Biochemist: The target is the general secretion pathway protein GspH from Cyanobacteriota, and the binder is a 66-residue miniprotein.
Target: MTTIPAIYLRSFLKLPQTRGLNPGSLFFLFALLIINPLSANADQSTMTARQAEARARVSAMNSAQQAYYLQNQAFTNSLQKLGASKISASDSYKYGVNSDSKDISDWSSAKAVYHFGIAIKPGFKNYVGGVFLVPKTWQGETKIATASILCEASKPDVMPAMPTYRDGTVRCGAGTTEIKLPIAK
Starting binder: MKKKLKKFLKKLGKLSPSEEKFLLKQLKKMKNAFKNKDGYGFGFSFYDDDDEQDIYKFKFDKDDDD

A model of the two together, with the target as the first chain:
Amino acid sequence: MTTIPAIYLRSFLKLPQTRGLNPGSLFFLFALLIINPLSANADQSTMTARQAEARARVSAMNSAQQAYYLQNQAFTNSLQKLGASKISASDSYKYGVNSDSKDISDWSSAKAVYHFGIAIKPGFKNYVGGVFLVPKTWQGETKIATASILCEASKPDVMPAMPTYRDGTVRCGAGTTEIKLPIAK
Amino acid sequence: MKKKLKKFLKKLGKLSPSEEKFLLKQLKKMKNAFKNKDGYGFGFSFYDDDDEQDIYKFKFDKDDDD
Repeated sequence: MTTIPAIYLRSFLKLPQTRGLNPGSLFFLFALLIINPLSANADQSTMTARQAEARARVSAMNSAQQAYYLQNQAFTNSLQKLGASKISASDSYKYGVNSDSKDISDWSSAKAVYHFGIAIKPGFKNYVGGVFLVPKTWQGETKIATASILCEASKPDVMPAMPTYRDGTVRCGAGTTEIKLPIAK
Repeated sequence: MKKKLKKFLKKLGKLSPSEEKFLLKQLKKMKNAFKNKDGYGFGFSFYDDDDEQDIYKFKFDKDDDD
């Protein structure tokens, strides 16, 4: 590791071929201290980033659905209205939506909706979010509100069961664990 | 069932053959997980590469035995 110290550029004031023409060589020498494990870490870091992106997108779909219900008193089956971005072939996930309605084209009576991020490559965990109508009592009156949950599959390549709402509680389905995203600062 | 689901995957666009095969497995698992569950819808809706929403409807009784 120390065979190429920063002063290995002893001729770097007059670096042949690299003065202004090969900044990558200077960059490599500066970053050599940490480069060699970086490729393995970059691969793991990229997979972690793709999964974090999937979590964030499914969480955003939950939030958009809750906002949509507040305004329209119905859930939407429109991925465009939920802010789902177009997924390119370079992404690791496809994003989708479902509900408890028997007609996926008509969600006027849906009481639960599901948002999912499904990996298109092996080795990635799948994600499912849910938004449910829940009763909320305020000052003696009961109104309909929404509650959401974000669930991560416990292992890669496992299809998550959908979350449920039962007995006043929203729970992740079998084979999944609830993710509580930190509050952004 | 396999033929209809394959057609649906083609509409999602821009998948390599290996990605298509893998996603087909995943969607079959989803469909099977929904087969006997109350409170689940009868399909998928996914965002495709052409900024269109594609819908695959389940048929659990007679028509989905292919």
Every structure and every binding outcome discussed here is computed from modelled complexes, not measured. The first round makes one swap, L15N, in the loop between the binder's first two helices. How does it fare?

Structural biologist: It is predicted to bind worse than the starting design, which stays as the parent sequence. L15 rests against the target's K94 and I120. With N15 the model settles on no reliable placement, so no new contacts can be read. A likely reason is polarity: asparagine is a poor replacement for a greasy side chain beside I120.

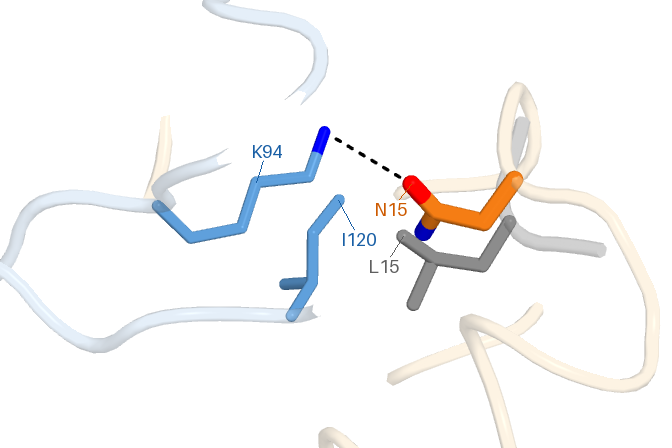
Close-up of L15N, with the target's K94 and I120 drawn; the old side chain is gray, the new one orange and the target's residues blue. Here and below, any dashes link polar atoms that lie close in one sampled model; some don't hold up in repeat predictions, and the text doesn't count them.

Biochemist: The next round makes four swaps at once: E19L and L23Y on helix 2, S45H on the first strand and Q53W on the second. What happens?

Structural biologist: The variant is predicted to bind far worse, so the parent sequence is unchanged. In the parent, E19 lies along the target's I120 and K121, and L23 sits on I118 and I120. S45 pairs with V97 backbone to backbone, while the Q53 side chain hydrogen-bonds to the backbone of N77 and L79. The variant has no dependable pose, so the fate of those contacts is unknown. With four swaps together, none can be blamed individually.

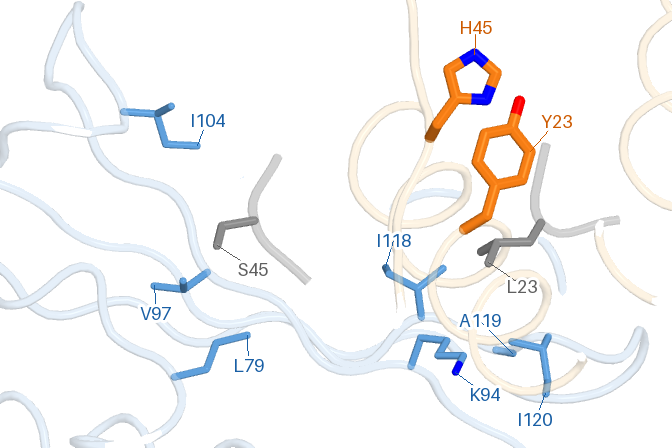
Close-up of S45H and L23Y, laid onto the earlier design's pose, with the target's L79, K94, V97, I104, I118, A119 and I120 drawn.

Biochemist: Now L9V on helix 1 together with G41E in the loop before the first strand. Better or worse?

Structural biologist: Better, by prediction, and both swaps are carried forward. Residue 9 has no lasting contact with the target as leucine or as valine. G41 pairs with the target's S99 through the backbone; E41 gives that up and only grazes K102 and D103. Nearby, Y40 leaves the target's Y114 and M162 for K102. A negative charge near K102 may help, but the round doesn't separate E41 from V9.

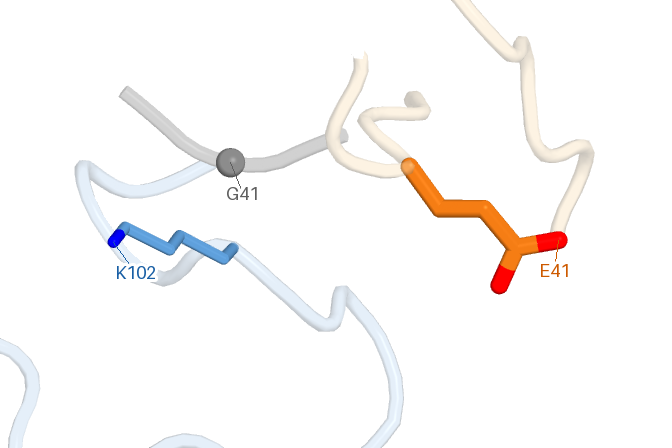
Close-up of G41E, with the old binder laid onto the new pose and the target's K102 drawn.

Biochemist: With V9 and E41 in the parent sequence, the next swap is Y47Q on the first strand. What does losing the aromatic ring do?

Structural biologist: Very little: the variant is predicted to bind about as well, and the swap is not kept. Y47 packs against the target's L79, A84 and S85, and its side chain hydrogen-bonds to the backbone of Q80. Q47 makes only light contact with L79, S85 and Y95. The contacts look thinner, yet the prediction barely moves, and the model doesn't show why.

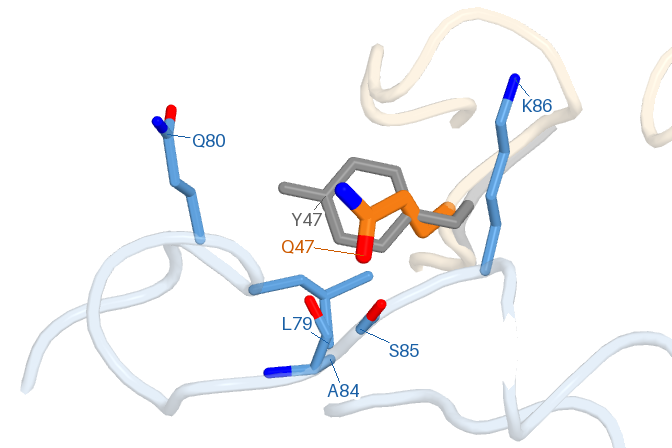
Close-up of Y47Q, with the target's L79, Q80, A84, S85 and K86 drawn.

Biochemist: On the second strand, I55D trades a greasy side chain for a charged one. Does the prediction change?

Structural biologist: Not noticeably. I55D is predicted to bind about equally well, and the parent sequence keeps I55. The isoleucine sits on the target's I104, and the aspartate still touches that residue. Elsewhere, the binder's D51 comes to rest on the target's K86. Keeping the I104 contact may be why so little changes, although aspartate is a less natural partner for isoleucine.

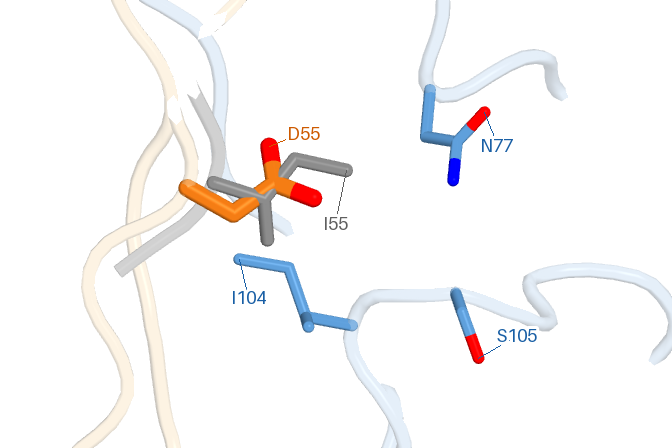
Close-up of I55D, with the target's N77, I104 and S105 drawn.

Biochemist: Back to helix 1 for L12Y, which puts a larger, partly polar side chain near the helix end. How does that one do?

Structural biologist: It is predicted to bind worse, and L12 stays. L12 contributes through its backbone, which hydrogen-bonds to the target's K94. Y12 has no lasting contact. The binder's F46 also loses the target's Y95, G96 and I118, while Y40 gains D100 and F44 gains G96. The bulkier ring may disturb how the binder sits, which would fit changes this far from the swap.

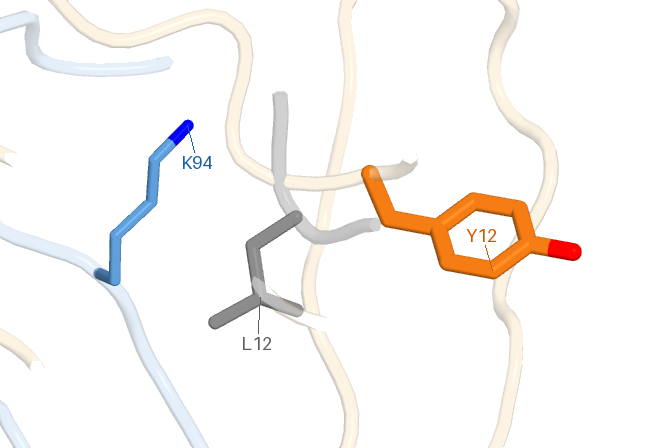
Close-up of L12Y, with the target's K94 drawn.

Biochemist: The next swap is F22P, in helix 2. What does the model say?

Structural biologist: That it binds far worse; the parent sequence keeps F22. The phenylalanine covers a broad patch of the target: A119, I120, K121, P122 and D157. With P22, no trustworthy pose emerges. Proline tends to break helices, so the swap probably damages the helix as well as removing the ring. This round can't tell those two effects apart.

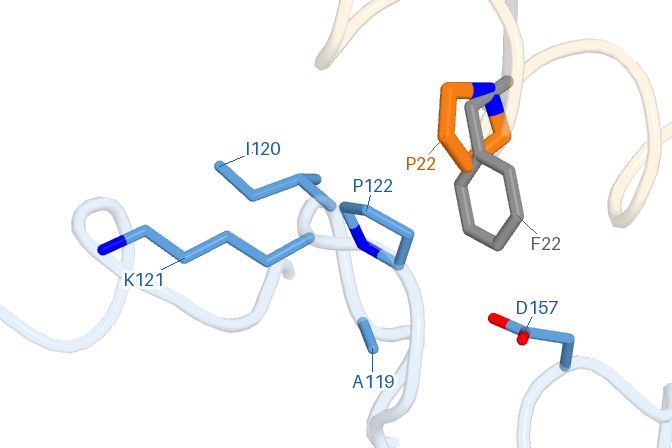
Close-up of F22P, with the target's A119, I120, K121, P122 and D157 drawn.

Biochemist: Another group of four: L15I, Y40M, S45I and Q53M. Where does it land?

Structural biologist: It is predicted to bind worse, and none of the four is kept. I15 rests on the target's K94 but no longer reaches I120. M40 still covers K102 and adds D100. I45 keeps the backbone pairing with V97 and gains packing on N77, V97 and I104. Q53, however, gives up its side-chain hydrogen bonds to the backbone of N77 and L79, and M53 only brushes N77. Methionine can't replace those bonds, which may contribute, but the swaps aren't separated.

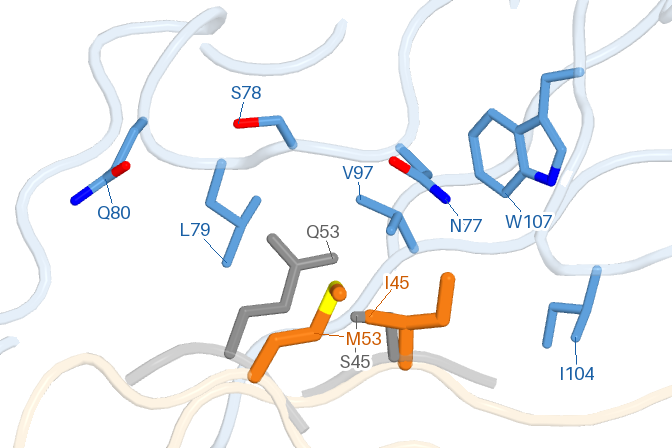
Close-up of S45I and Q53M, with the target's N77, S78, L79, Q80, V97, I104 and W107 drawn.

Biochemist: Q26K puts a positive charge in the middle of helix 2. What is the outcome?

Structural biologist: It is predicted to bind worse, so Q26 stays. The contact list would suggest otherwise. Q26 packs on the target's M159, whereas K26 packs on I118, N126 and M159 and adds side-chain hydrogen bonds to N126 and to the backbone of A119. The binder's E19 also forms a salt bridge with the target's K121, E41 pairs with K102 through the backbone, and L23 moves from I120 to I118. Nothing in these contacts accounts for the loss, a reminder that more contacts need not mean a better prediction.

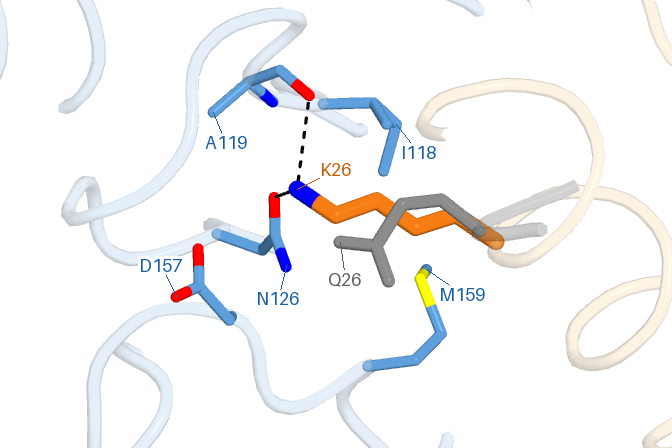
Close-up of Q26K, with the target's I118, A119, N126, D157 and M159 drawn.

Biochemist: Next, E19A on helix 2 is paired with G43W on the first strand. What do they do together?

Structural biologist: Together they are predicted to bind far worse, and the parent sequence stands. E19 lies against the target's I120 and K121, while G43 offers its backbone to N98 in a hydrogen bond. The variant yields no pose worth reading. Tryptophan is the largest side chain and glycine has none, so crowding at 43 is a reasonable suspect, but E19A came along with it.

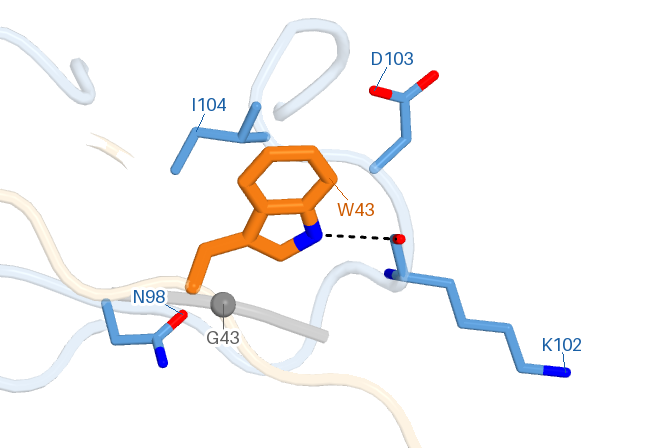
Close-up of G43W, with the target's N98, K102, D103 and I104 drawn.

Biochemist: Four swaps now gather at the end of helix 2: A33I, F34L, K37E and D38Q. How do they fare?

Structural biologist: The set is predicted to bind better, and all four join the parent sequence. A33 has no steady contact, but I33 packs on the target's M159 and A161. F34 touches N98, Y114, F116 and M162; L34 keeps only M162. E37 lightly meets A161 and M162, and Q38 does the same with D100 and Y114, where K37 and D38 had nothing steady. The added greasy surface of I33 against M159 may help, though credit can't be divided among the four.

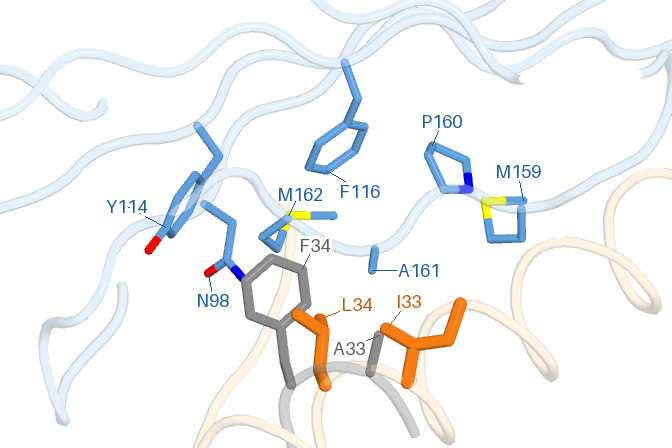
Close-up of F34L and A33I, with the target's N98, Y114, F116, M159, P160, A161 and M162 drawn.

Biochemist: Starting from that parent sequence, the next round combines I33L, L34I, E37Q and Y47F. Does the prediction shift?

Structural biologist: Hardly at all: it is predicted to bind about the same, and the swaps are dropped. L33 still packs on the target's M159 and A161, and I34 still sits on M162. Q37 gains firmer packing on A161 and M162, plus a side-chain hydrogen bond to the backbone of M162. F47 keeps L79, Q80 and A84 but loses S85 and the side-chain hydrogen bond to the backbone of Q80. Leucine and isoleucine are alike in size and greasiness, which fits the steady contacts at 33 and 34.

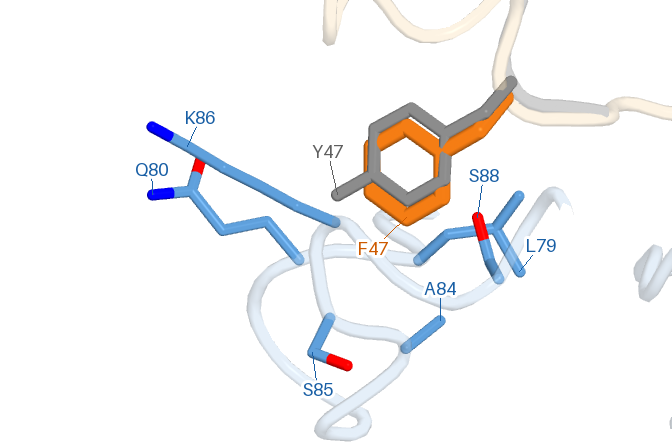
Close-up of Y47F, with the target's L79, Q80, A84, S85, K86 and S88 drawn.

Biochemist: D54I is a single swap on the second strand, at a position with no steady target contact. What comes of it?

Structural biologist: It is predicted to bind far better, and I54 enters the parent sequence. I54 doesn't touch the target either. Elsewhere, L12 regains its backbone hydrogen bond to the target's K94, Q38 packs on M162 and Y40 packs on D100. Against that, M30 loses I118, and the side chains of Y47 and Q53 lose hydrogen bonds to the backbone of Q80 and N77. These mixed changes don't explain so large a gain. Relieving charge repulsion within the binder's acidic stretch, D48 to D54, is one possibility.

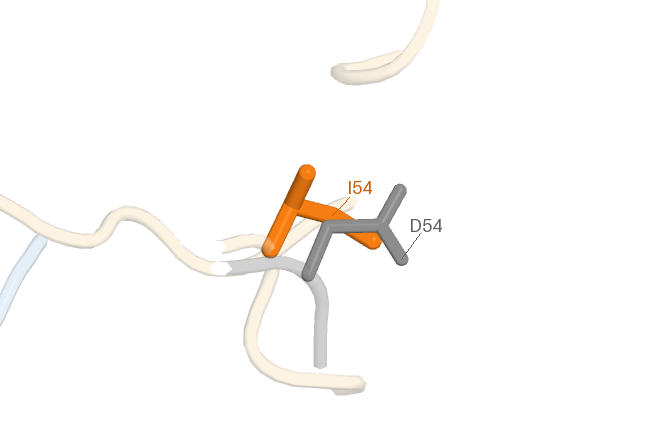
Close-up of D54I, where no target residue is close enough to be drawn.

Biochemist: F42Y adds a hydroxyl to an aromatic ring in the loop before the first strand. Is that felt?

Structural biologist: Barely. The swap is predicted to bind about as well as the parent sequence, which retains F42. The phenylalanine packs on the target's S101, K102 and I104; Y42 keeps the first two and lets go of I104. The binder's D51 gains a side-chain hydrogen bond to the backbone of K86, while S45 loses a backbone hydrogen bond to N98. The ring itself survives the swap, which may be why the prediction holds.

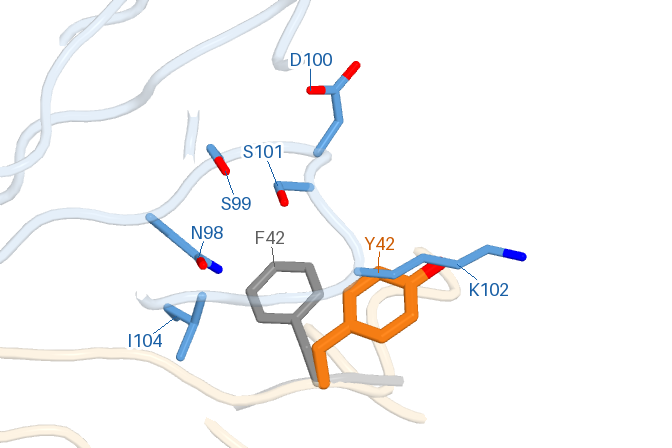
Close-up of F42Y, with the target's N98, S99, D100, S101, K102 and I104 drawn.

Biochemist: Two swaps on the first strand move a hydroxyl in opposite directions: F44Y gains one and Y47F loses one. What is the result?

Structural biologist: No clear change: the pair is predicted to bind about equally well and is not adopted. Residue 44 only skims the target's N98 and I104 with either side chain. Y47 now hydrogen-bonds through its side chain to the backbone of N77, packs on L79, G96 and V97, and pairs with Y95 through the backbone. F47 loses the side-chain bond but keeps the rest and adds packing on Y95. The retained aromatic packing may offset the lost bond.

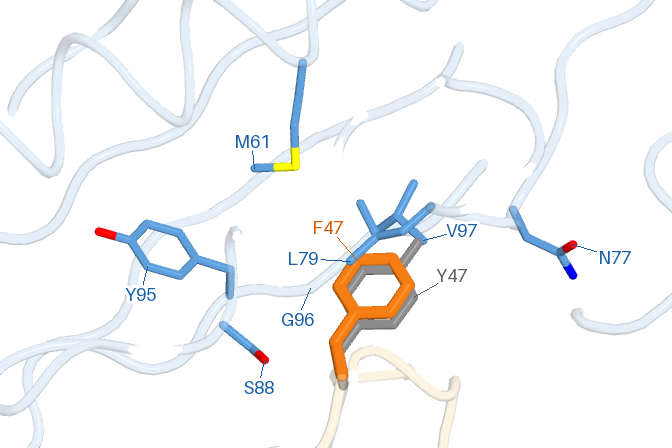
Close-up of Y47F, with the target's M61, N77, L79, S88, Y95, G96 and V97 drawn.

Biochemist: This round joins G43L on the first strand with Q53K on the second. What does the model predict?

Structural biologist: Far worse binding, so both swaps are rejected. G43 loses its backbone hydrogen bond to the target's N98, and L43 packs on I104 instead. The Q53 side chain had bonded to and packed on N77; K53 has no steady contact. The whole pose shifts, costing L12 its bond to K94, Q38 its packing on M162 and Y40 its hydrogen bond to Y114. Leucine's added bulk at 43 may force the shift, but Q53K can't be excluded.

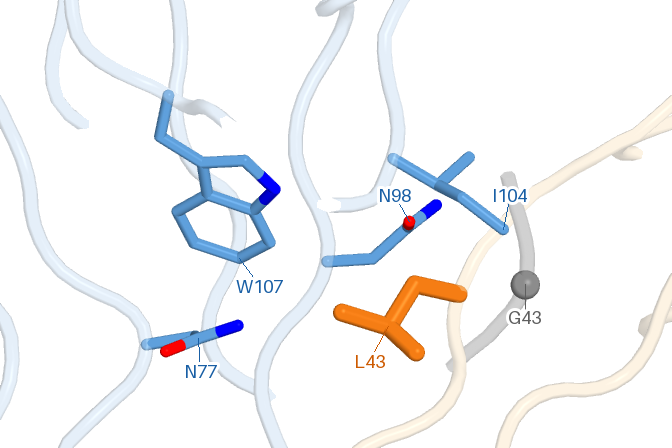
Close-up of G43L, with the old binder laid onto the new pose and the target's N77, N98, I104 and W107 drawn.

Biochemist: Which sequence is the best overall?

Structural biologist: The parent sequence from the D54I round. It carries L9V, A33I, F34L, K37E, D38Q, G41E and D54I, and is predicted to bind far better than the starting design.
Final binder: MKKKLKKFVKKLGKLSPSEEKFLLKQLKKMKNILKNEQGYEFGFSFYDDDDEQIIYKFKFDKDDDD

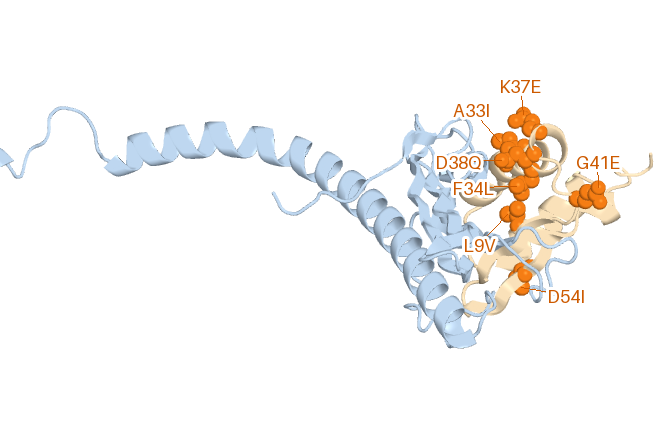
The whole final complex, with the target pale blue, the binder pale orange and the side chains that differ from the start shown as orange spheres.

Biochemist: So what does this target want from a binder?

Structural biologist: The predictions favor a greasy face on helix 2, with F22, L23, M30, I33 and L34 covering the target's I120, F116, M159, A161 and M162. Leucine and isoleucine look interchangeable at 33 and 34. L15 should stay greasy, since asparagine there is predicted to cost binding. Q26 is best left alone, because lysine does worse despite its extra contacts.

Biochemist: And the strands?

Structural biologist: There the backbone matters: G43 and S45 bond with the target's N98 and V97. Position 43 seems to want glycine, as both rounds with a large side chain there fare far worse, though each had a partner swap. Q53 looks worth keeping for its polar contact with N77; all three rounds that replace it do worse, again in company. F42 and Y47 leave some freedom, and 55 accepts aspartate as well as isoleucine.

Biochemist: What should a designer avoid?

Structural biologist: Proline within helix 2, tyrosine at 12 and bulk at 43. Positions that never touch the target also deserve attention: replacing the charge at 54 with isoleucine gives the largest single-swap gain predicted here, for reasons the contacts leave open.